Substitutions in a minibinder against RNA polymerase subunit sigma-24

A tryptophan, set beside a phenylalanine among aliphatic side chains, marked the largely helical binding site on RNA polymerase subunit sigma-24 from Bacillota. All structures and binding outcomes described here were computational estimates, and none was measured.

Target sequence: MEKRELIGLVQKDETSLTELYNVYFPRINNYVHYRVADYHDAEDLVSQILEKVFTKSHSYQENKAPFSVWLFRIARNTITDYYRSRKGVHNISLDGYTRDIVAREPEPAEIVELNELQHHLLKAIASLSQREQEIIALKFWSDLSNREIARLVGISESNTGVILFRAMRQLRLILASQGMCIYE

Starting 89-residue binder: SAKKLKRLAKRFLKRIKKIYKELVDAGGDPAEVPYWKNVGEELQDSFNEVEDLVNTQPDSEELRDTVMTLIIILLLALILVQSALRRAQ

Modelled complex:
């Protein structure tokens, strides 16, 4: 379904609102939980963002920005306001994902190996710059294109690609230096 | 060693598919797994590049780097689907 058709339906039809939540809710949810460590606060922010999207959808102008960029700008602004009320705490959180890995019952050796690799990757990502961490999350956990990311964060599409390439190279080097020879 | 990395990438993909099925079986909403249009294109391009490099530059540093990048993308995807599964339970 094209984004323009979905937006038009949401503005005029309750069923289309449900489709909007089904298409975009997971992307927003993943982004907020990545950016906000407190689970309860993250859930509250997701609700606030969706409410803002619903109330502001009538003012969305397709000729000014793709819907995904408009939507994630609302999300980023809402998170920024949250952190400003907390006096400049701007943390990208991996705690939720780390807890998912650690709290499991004993598993087959193959699954234990995969969990170890995930843990090391999350630690490696945490060592990158805040800009790099955000762009990785937008690309791989919110499924934004390089063009959409560039418009959202205010850089060129070419620079977005360079940042992603450099970040991936850095991750490869970090994992290799930690003795995580997943290719041995 | 590039063959080992390719096998590892297939194991990650198999695990992702299994977790996705577990999510559906647990009554979870498949829509909680993000739409993978752009990431899916990156994965396909990486698989294609790996196949080309295996045939033209086996054992090259470029092949190893390309496969390792593919593994990292698959690990990111695995983290995401596991998180969605936990929230459904």
């Amino acid at each position: 379904m094209e984004k323009r058709e979905l937006i038009g339906l949401v503005q005029k039809d309750e069923t289309s609102l449900t489709e909007l939540y089904n298409v975009y809710f997971p992307r927003i949810n993943n982004y907020v939980h990545y950016r906000v460590a407190d689970y309860h606060d993250a859930e509250d922010l997701v609700s606030q963002i969706l409410e803002k999207v619903f109330t502001k959808s009538h003012s969305y102008q397709e000729n000014k920005a793709p819907f995904s960029v408009w939507l994630f700008r609302i999300a980023r602004n809402t998170i920024t306001d949250y952190y400003r009320s907390r006096k400049g705490v701007h943390n990208i959180s991996l705690d939720g994902y780390t807890r998912d890995i650690v709290a499991r019952e004993p598993e087959p050796a193959e699954i234990v190996e995969l969990n170890e690799l995930q843990h090391h990757l999350l630690k490696a990502i945490a060592s990158l710059s805040q800009r790099e961490q955000e762009i990785i999350a937008l690309k791989f956990w919110s499924d934004l294109s390089n063009r959409e990311i560039a418009r959202l964060v205010g850089i060129s599409e070419s620079n977005t690609g360079v940042i992603l390439f450099r970040a991936m190279r850095q991750l490869r080097l970090i994992l290799a230096s930690q003795g995580m020879c997943i290719y041995e | 060693s590039a063959k080992k990395l390719k096998r590892l990438a297939k194991r990650f993909l198999k695990r992702i598919k299994k977790i996705y099925k577990e999510l559906v079986d647990a009554g979870g909403d498949p829509a909680e797994v993000p739409y993978w249009k752009n990431v899916g294109e990156e994965l396909q391009d990486s698989f294609n590049e790996v196949e080309d490099l295996v045939n033209t530059q086996p054992d090259s540093e470029e092949l190893r780097d390309t496969v390792m990048t593919l593994i990292i993308i698959l690990l990111l995807a695995l983290i995401l689907v596991q998180s969605a599964l936990r929230r459904a339970q």

Each variant carried substitutions in the binder and was compared with the template, the best design up to that point.

1. E42T/I72Q was expected to be a far weaker binder. In the template, Glu42 formed a salt bridge with target Lys139, while Ile72, on helix 3, sat among target Leu121, Met168, Leu171, Arg172 and Leu175. The variant could not be placed reliably. A polar amide probably suited this mostly nonpolar pocket poorly, although the two substitutions were not separated.

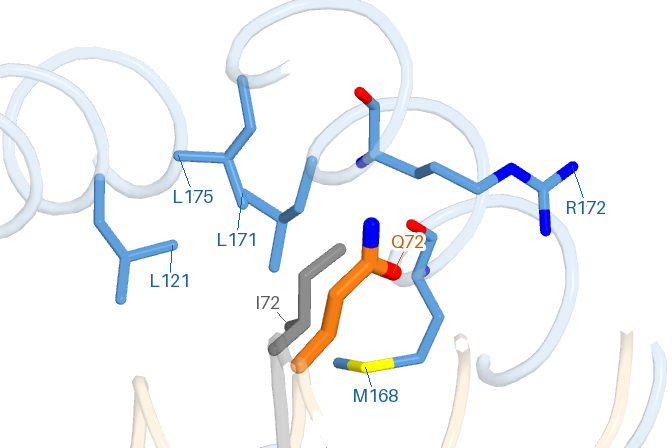
I72Q is shown with the old side chain in gray, the new one in orange, and target Leu121, Met168, Leu171, Arg172 and Leu175 in blue. Each close-up shows one of several predicted models, with close polar atoms joined by dashes; the text goes by what most predictions agree on, which may be fewer bonds.

2. E32V/Q82W gave a weaker predicted binder. Binder Gln82 had hydrogen-bonded to target Gln118, whereas tryptophan lay against target Arg104 and Leu114. Position 32 lost its marginal contact with target Pro26, and binder Arg11 lost a salt bridge to target Glu110. The new packing may not have repaid the polar losses.

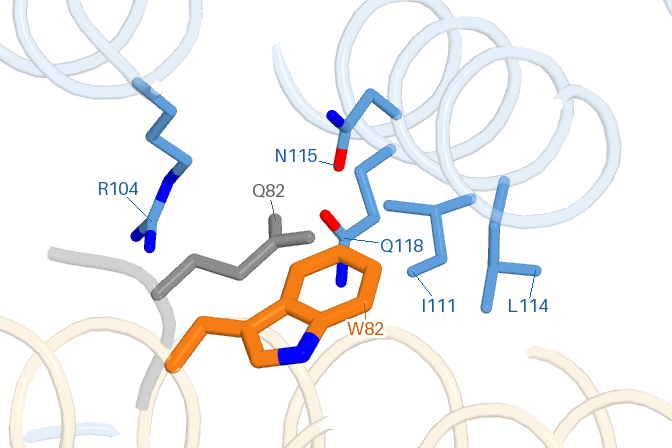
Q82W is shown with target Arg104, Leu114 and Gln118.

3. L76I was expected to bind more strongly and became the template. On helix 3, Leu76 had contacted target Leu121, Ile136, Phe140 and Trp141. Isoleucine kept only the packing against the two aromatic residues and lost a backbone hydrogen bond to Trp141, so the contacts did not explain the gain.

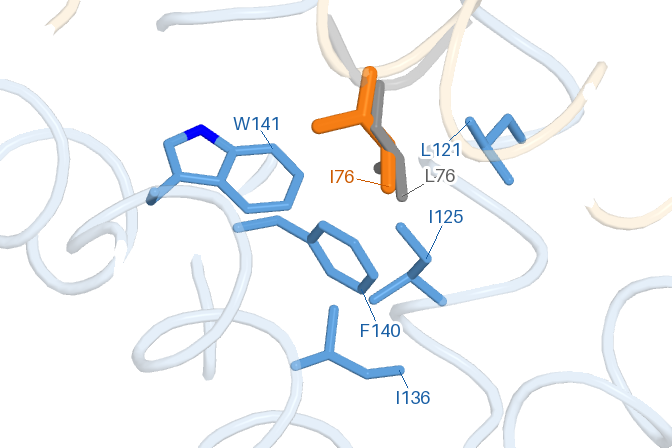
L76I is shown with target Leu121, Ile136, Phe140 and Trp141.

4. R15Q left predicted binding about the same and was not kept. Either side chain on helix 1 only grazed target Ile111 and Leu114, suggesting that the charge here mattered little.

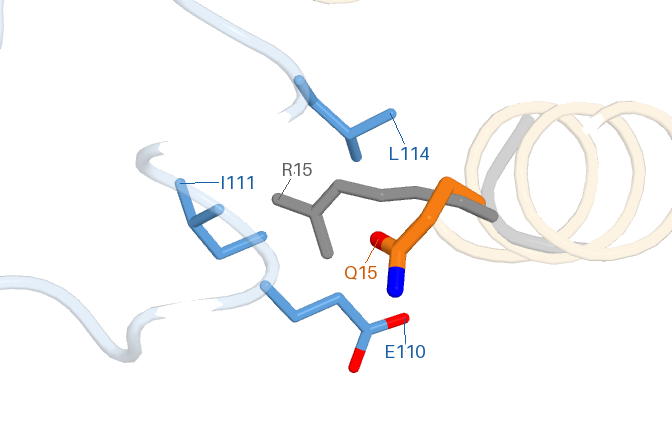
R15Q is shown with target Glu110, Ile111 and Leu114.

5. With I76V, a binder of similar strength was expected, and Ile76 stayed. The smaller valine still met target Trp141 but no longer reached Phe140. Binder Lys37 and Asn38 lost hydrogen bonds to target Asp143, perhaps offset by new contacts from binder Asp29 to target Tyr21 and Phe25.

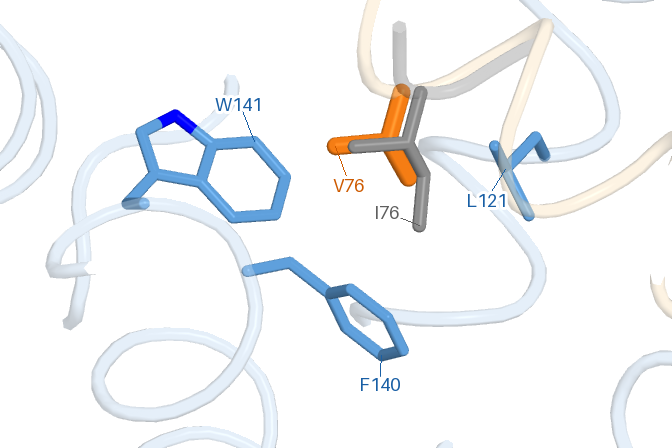
I76V is shown with target Leu121, Phe140 and Trp141.

6. I72W was predicted to weaken binding greatly. Isoleucine had fitted the pocket lined by target Leu121, Met168, Leu171 and Leu175, but no dependable complex emerged with tryptophan. The indole was probably too large, implying that hydrophobicity alone was not enough here.

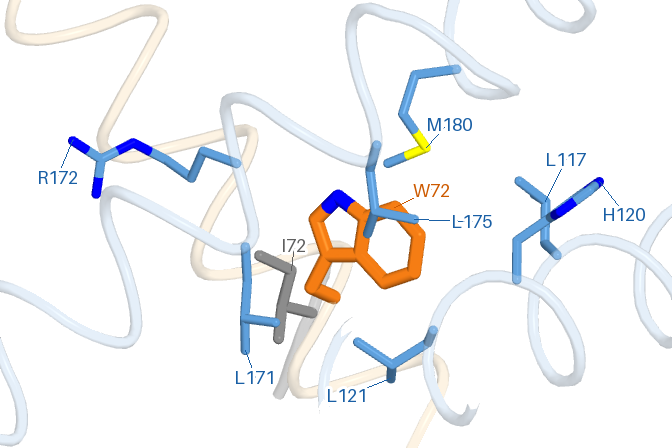
I72W is laid onto the earlier design's pose, with target Leu121, Leu171, Arg172 and Leu175.

7. I79V made no clear difference to expected strength and was set aside. The shorter side chain on helix 3 retained target Tyr97 and Gln118 while giving up Ile101 and Leu122, contacts that were apparently dispensable.

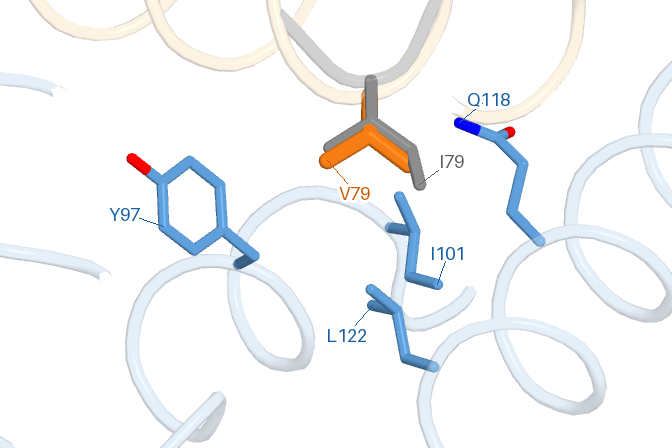
I79V is shown with target Tyr97, Ile101, Gln118 and Leu122.

8. S83Y/R87E was expected to bind about as well as the template, which was retained. Position 83 switched its hydrogen bond from target Asp100 to His33, against which the tyrosine also packed. Binder Arg87 had brushed target Asn29 and Asn30, whereas glutamate lay near the like charge of target Glu43. Binder Asp65 also lost its salt bridge to target Arg172. Gains and losses may have cancelled.

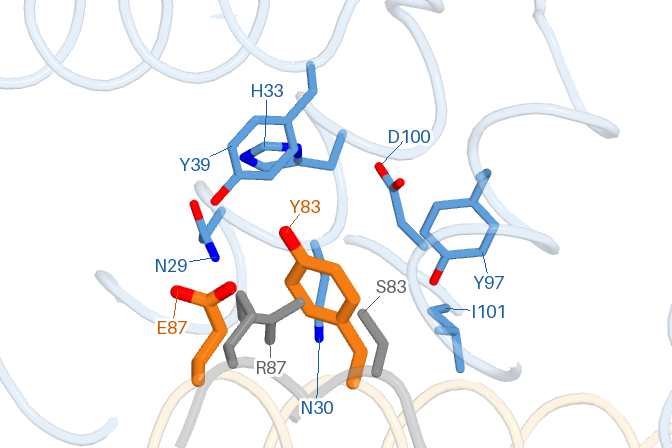
S83Y/R87E is shown with target Asn29, Asn30, His33 and Asp100.

9. For M68D, predicted binding was essentially unchanged, and methionine stayed. Both side chains rested against target Arg172, whose positive charge may have made aspartate tolerable, although no salt bridge between them appeared. Elsewhere, hydrogen bonds to target Asp143 gave way to packing against target Tyr21, Phe25 and Pro26.

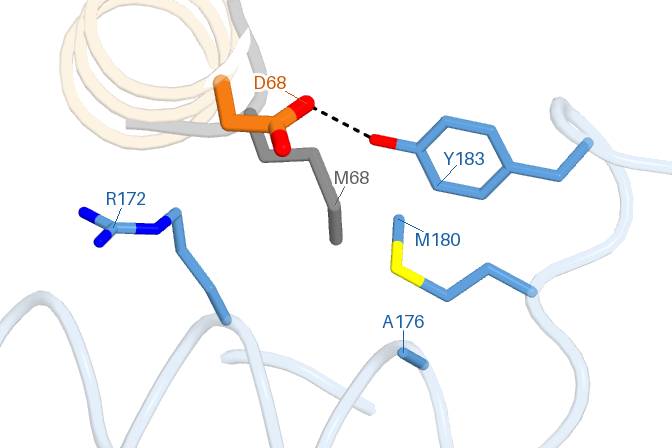
M68D is shown with target Arg172, Met180 and Tyr183.

10. V33L/L78V yielded a comparable predicted binder and was not adopted. Position 33 lost a faint contact with target Pro26, and position 78 traded a glancing contact with target Gln118 for packing against Leu114. Both original residues were peripheral, which probably explained the tolerance.

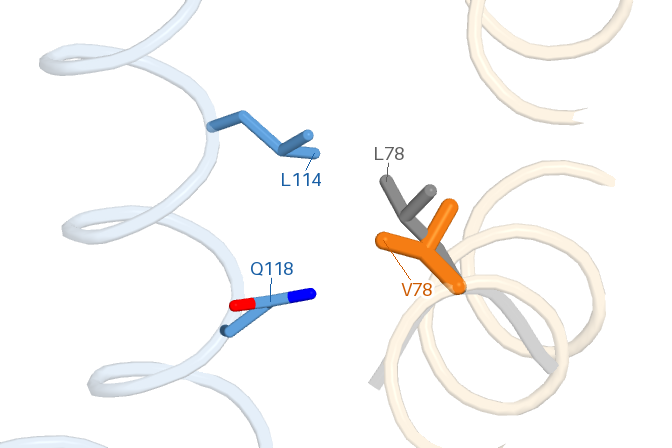
L78V is shown with target Leu114 and Gln118.

11. Y35F was expected to be neither stronger nor weaker, and tyrosine remained. On helix 2, Tyr35 had leaned against target Arg27, while phenylalanine only skimmed target Asp143. The hydroxyl seemed to contribute little in this template.

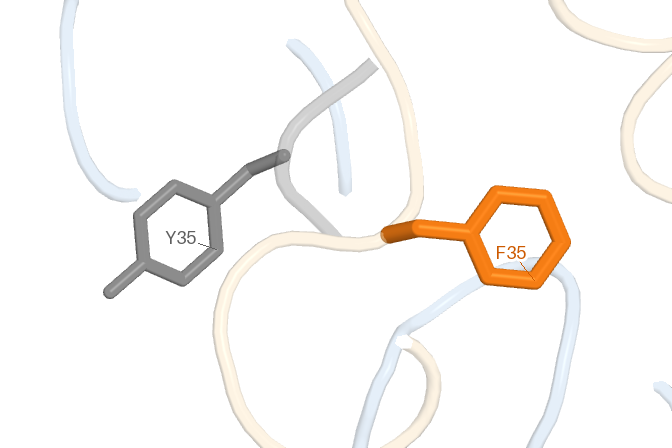
Y35F is shown with the old binder laid onto the new pose and no target residue close enough to draw.

12. P34V/I76F was expected to be a stronger binder, and both substitutions were carried forward. Phe76 kept isoleucine's contacts with target Phe140 and Trp141 and added Leu121, Ile125, Ile136 and Met168. Binder Pro34 had grazed target Pro26, and valine found no lasting partner. The binder shifted, bringing its Leu8 against target Leu117 and Met180 while losing hydrogen bonds from helix 2 to target Asp143. An aromatic ring plausibly suited the shape of this partly aromatic pocket, but its effect was not isolated from that of replacing the proline.

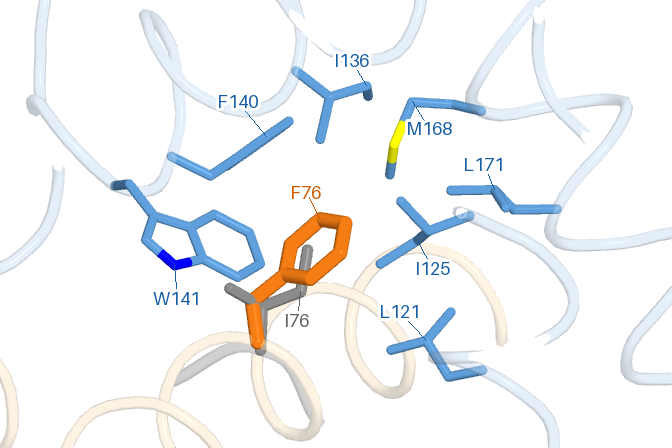
I76F is shown with target Leu121, Ile125, Phe140, Trp141 and Met168.

13. L80K strengthened predicted binding and entered the template. Leucine had touched target Asn30, Tyr97 and Trp141. Lysine kept Asn30 and Trp141, and added a hydrogen bond to the backbone of target Phe140 and a salt bridge to target Asp143. Its methylene chain probably preserved packing while its amine reached polar partners at the pocket's rim. Binder Tyr35 also gained a hydrogen bond to Asp143, although binder Arg86 lost its salt bridge to target Asp100.

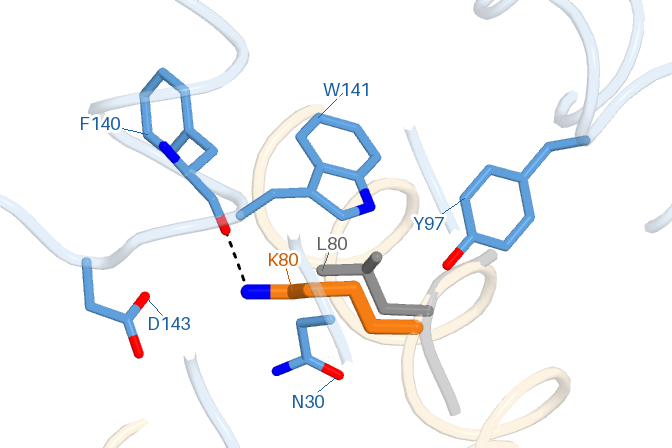
L80K is shown with target Asn30, Phe140, Trp141 and Asp143.

14. From Y35T/R87Y, a far weaker binder was expected. Binder Tyr35 had packed against target Pro26 and Asp143 and hydrogen-bonded to the latter, which threonine scarcely reached. Binder Arg87 had lain along target Asn29, His33 and Tyr39, while its replacement made no persistent contact. Either loss, or both, could have caused the decline.

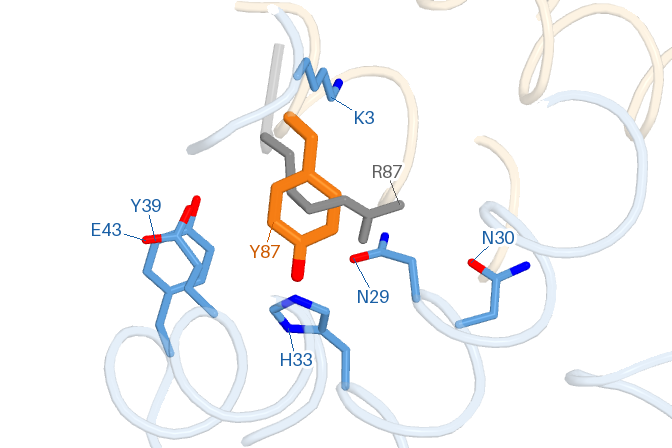
R87Y is shown with target Asn29, His33 and Tyr39.

15. Y35E was expected to bind more weakly. Glutamate preserved the contact with target Pro26 but replaced tyrosine's hydrogen bond to target Asp143 with a nearby negative charge, making repulsion a likely cause.

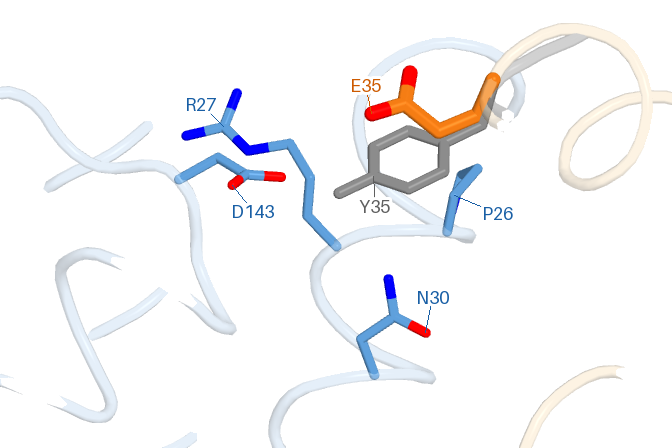
Y35E is shown with target Pro26, Arg27, Asn30 and Asp143.

The best design overall was variant 13, which differed from the start by P34V/L76F/L80K. Its interface was modelled with confidence, and it was expected to be a far stronger binder than the starting design.

Final sequence: SAKKLKRLAKRFLKRIKKIYKELVDAGGDPAEVVYWKNVGEELQDSFNEVEDLVNTQPDSEELRDTVMTLIIILLFALIKVQSALRRAQ

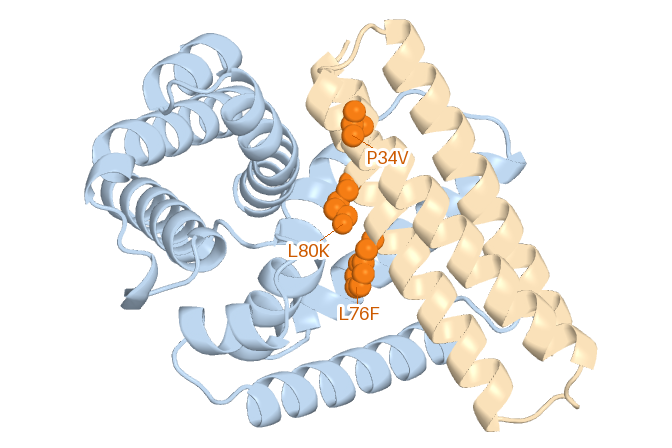
The final complex is shown with the target in pale blue, the binder in pale orange, and side chains that differ from the start as orange spheres.

The predictions favored a binder whose helix 3 laid nonpolar side chains at positions 72, 75, 76 and 79 across the target surface around Leu121 and Trp141. Isoleucine was preferred at 72, where tryptophan, or glutamine together with E42T, was very costly. Position 76 did best with phenylalanine, tested only alongside Val34, and position 79 accepted isoleucine or valine.

At the rim, the predictions favored hydrogen-bond donors facing target Asp143: lysine at binder position 80 and, in that setting, tyrosine at 35, where glutamate was best avoided. They also supported keeping binder Gln82 and Arg87, though only on the evidence of paired substitutions. Binder positions 15, 33, 68 and 78 tolerated the replacements tried without predicted benefit.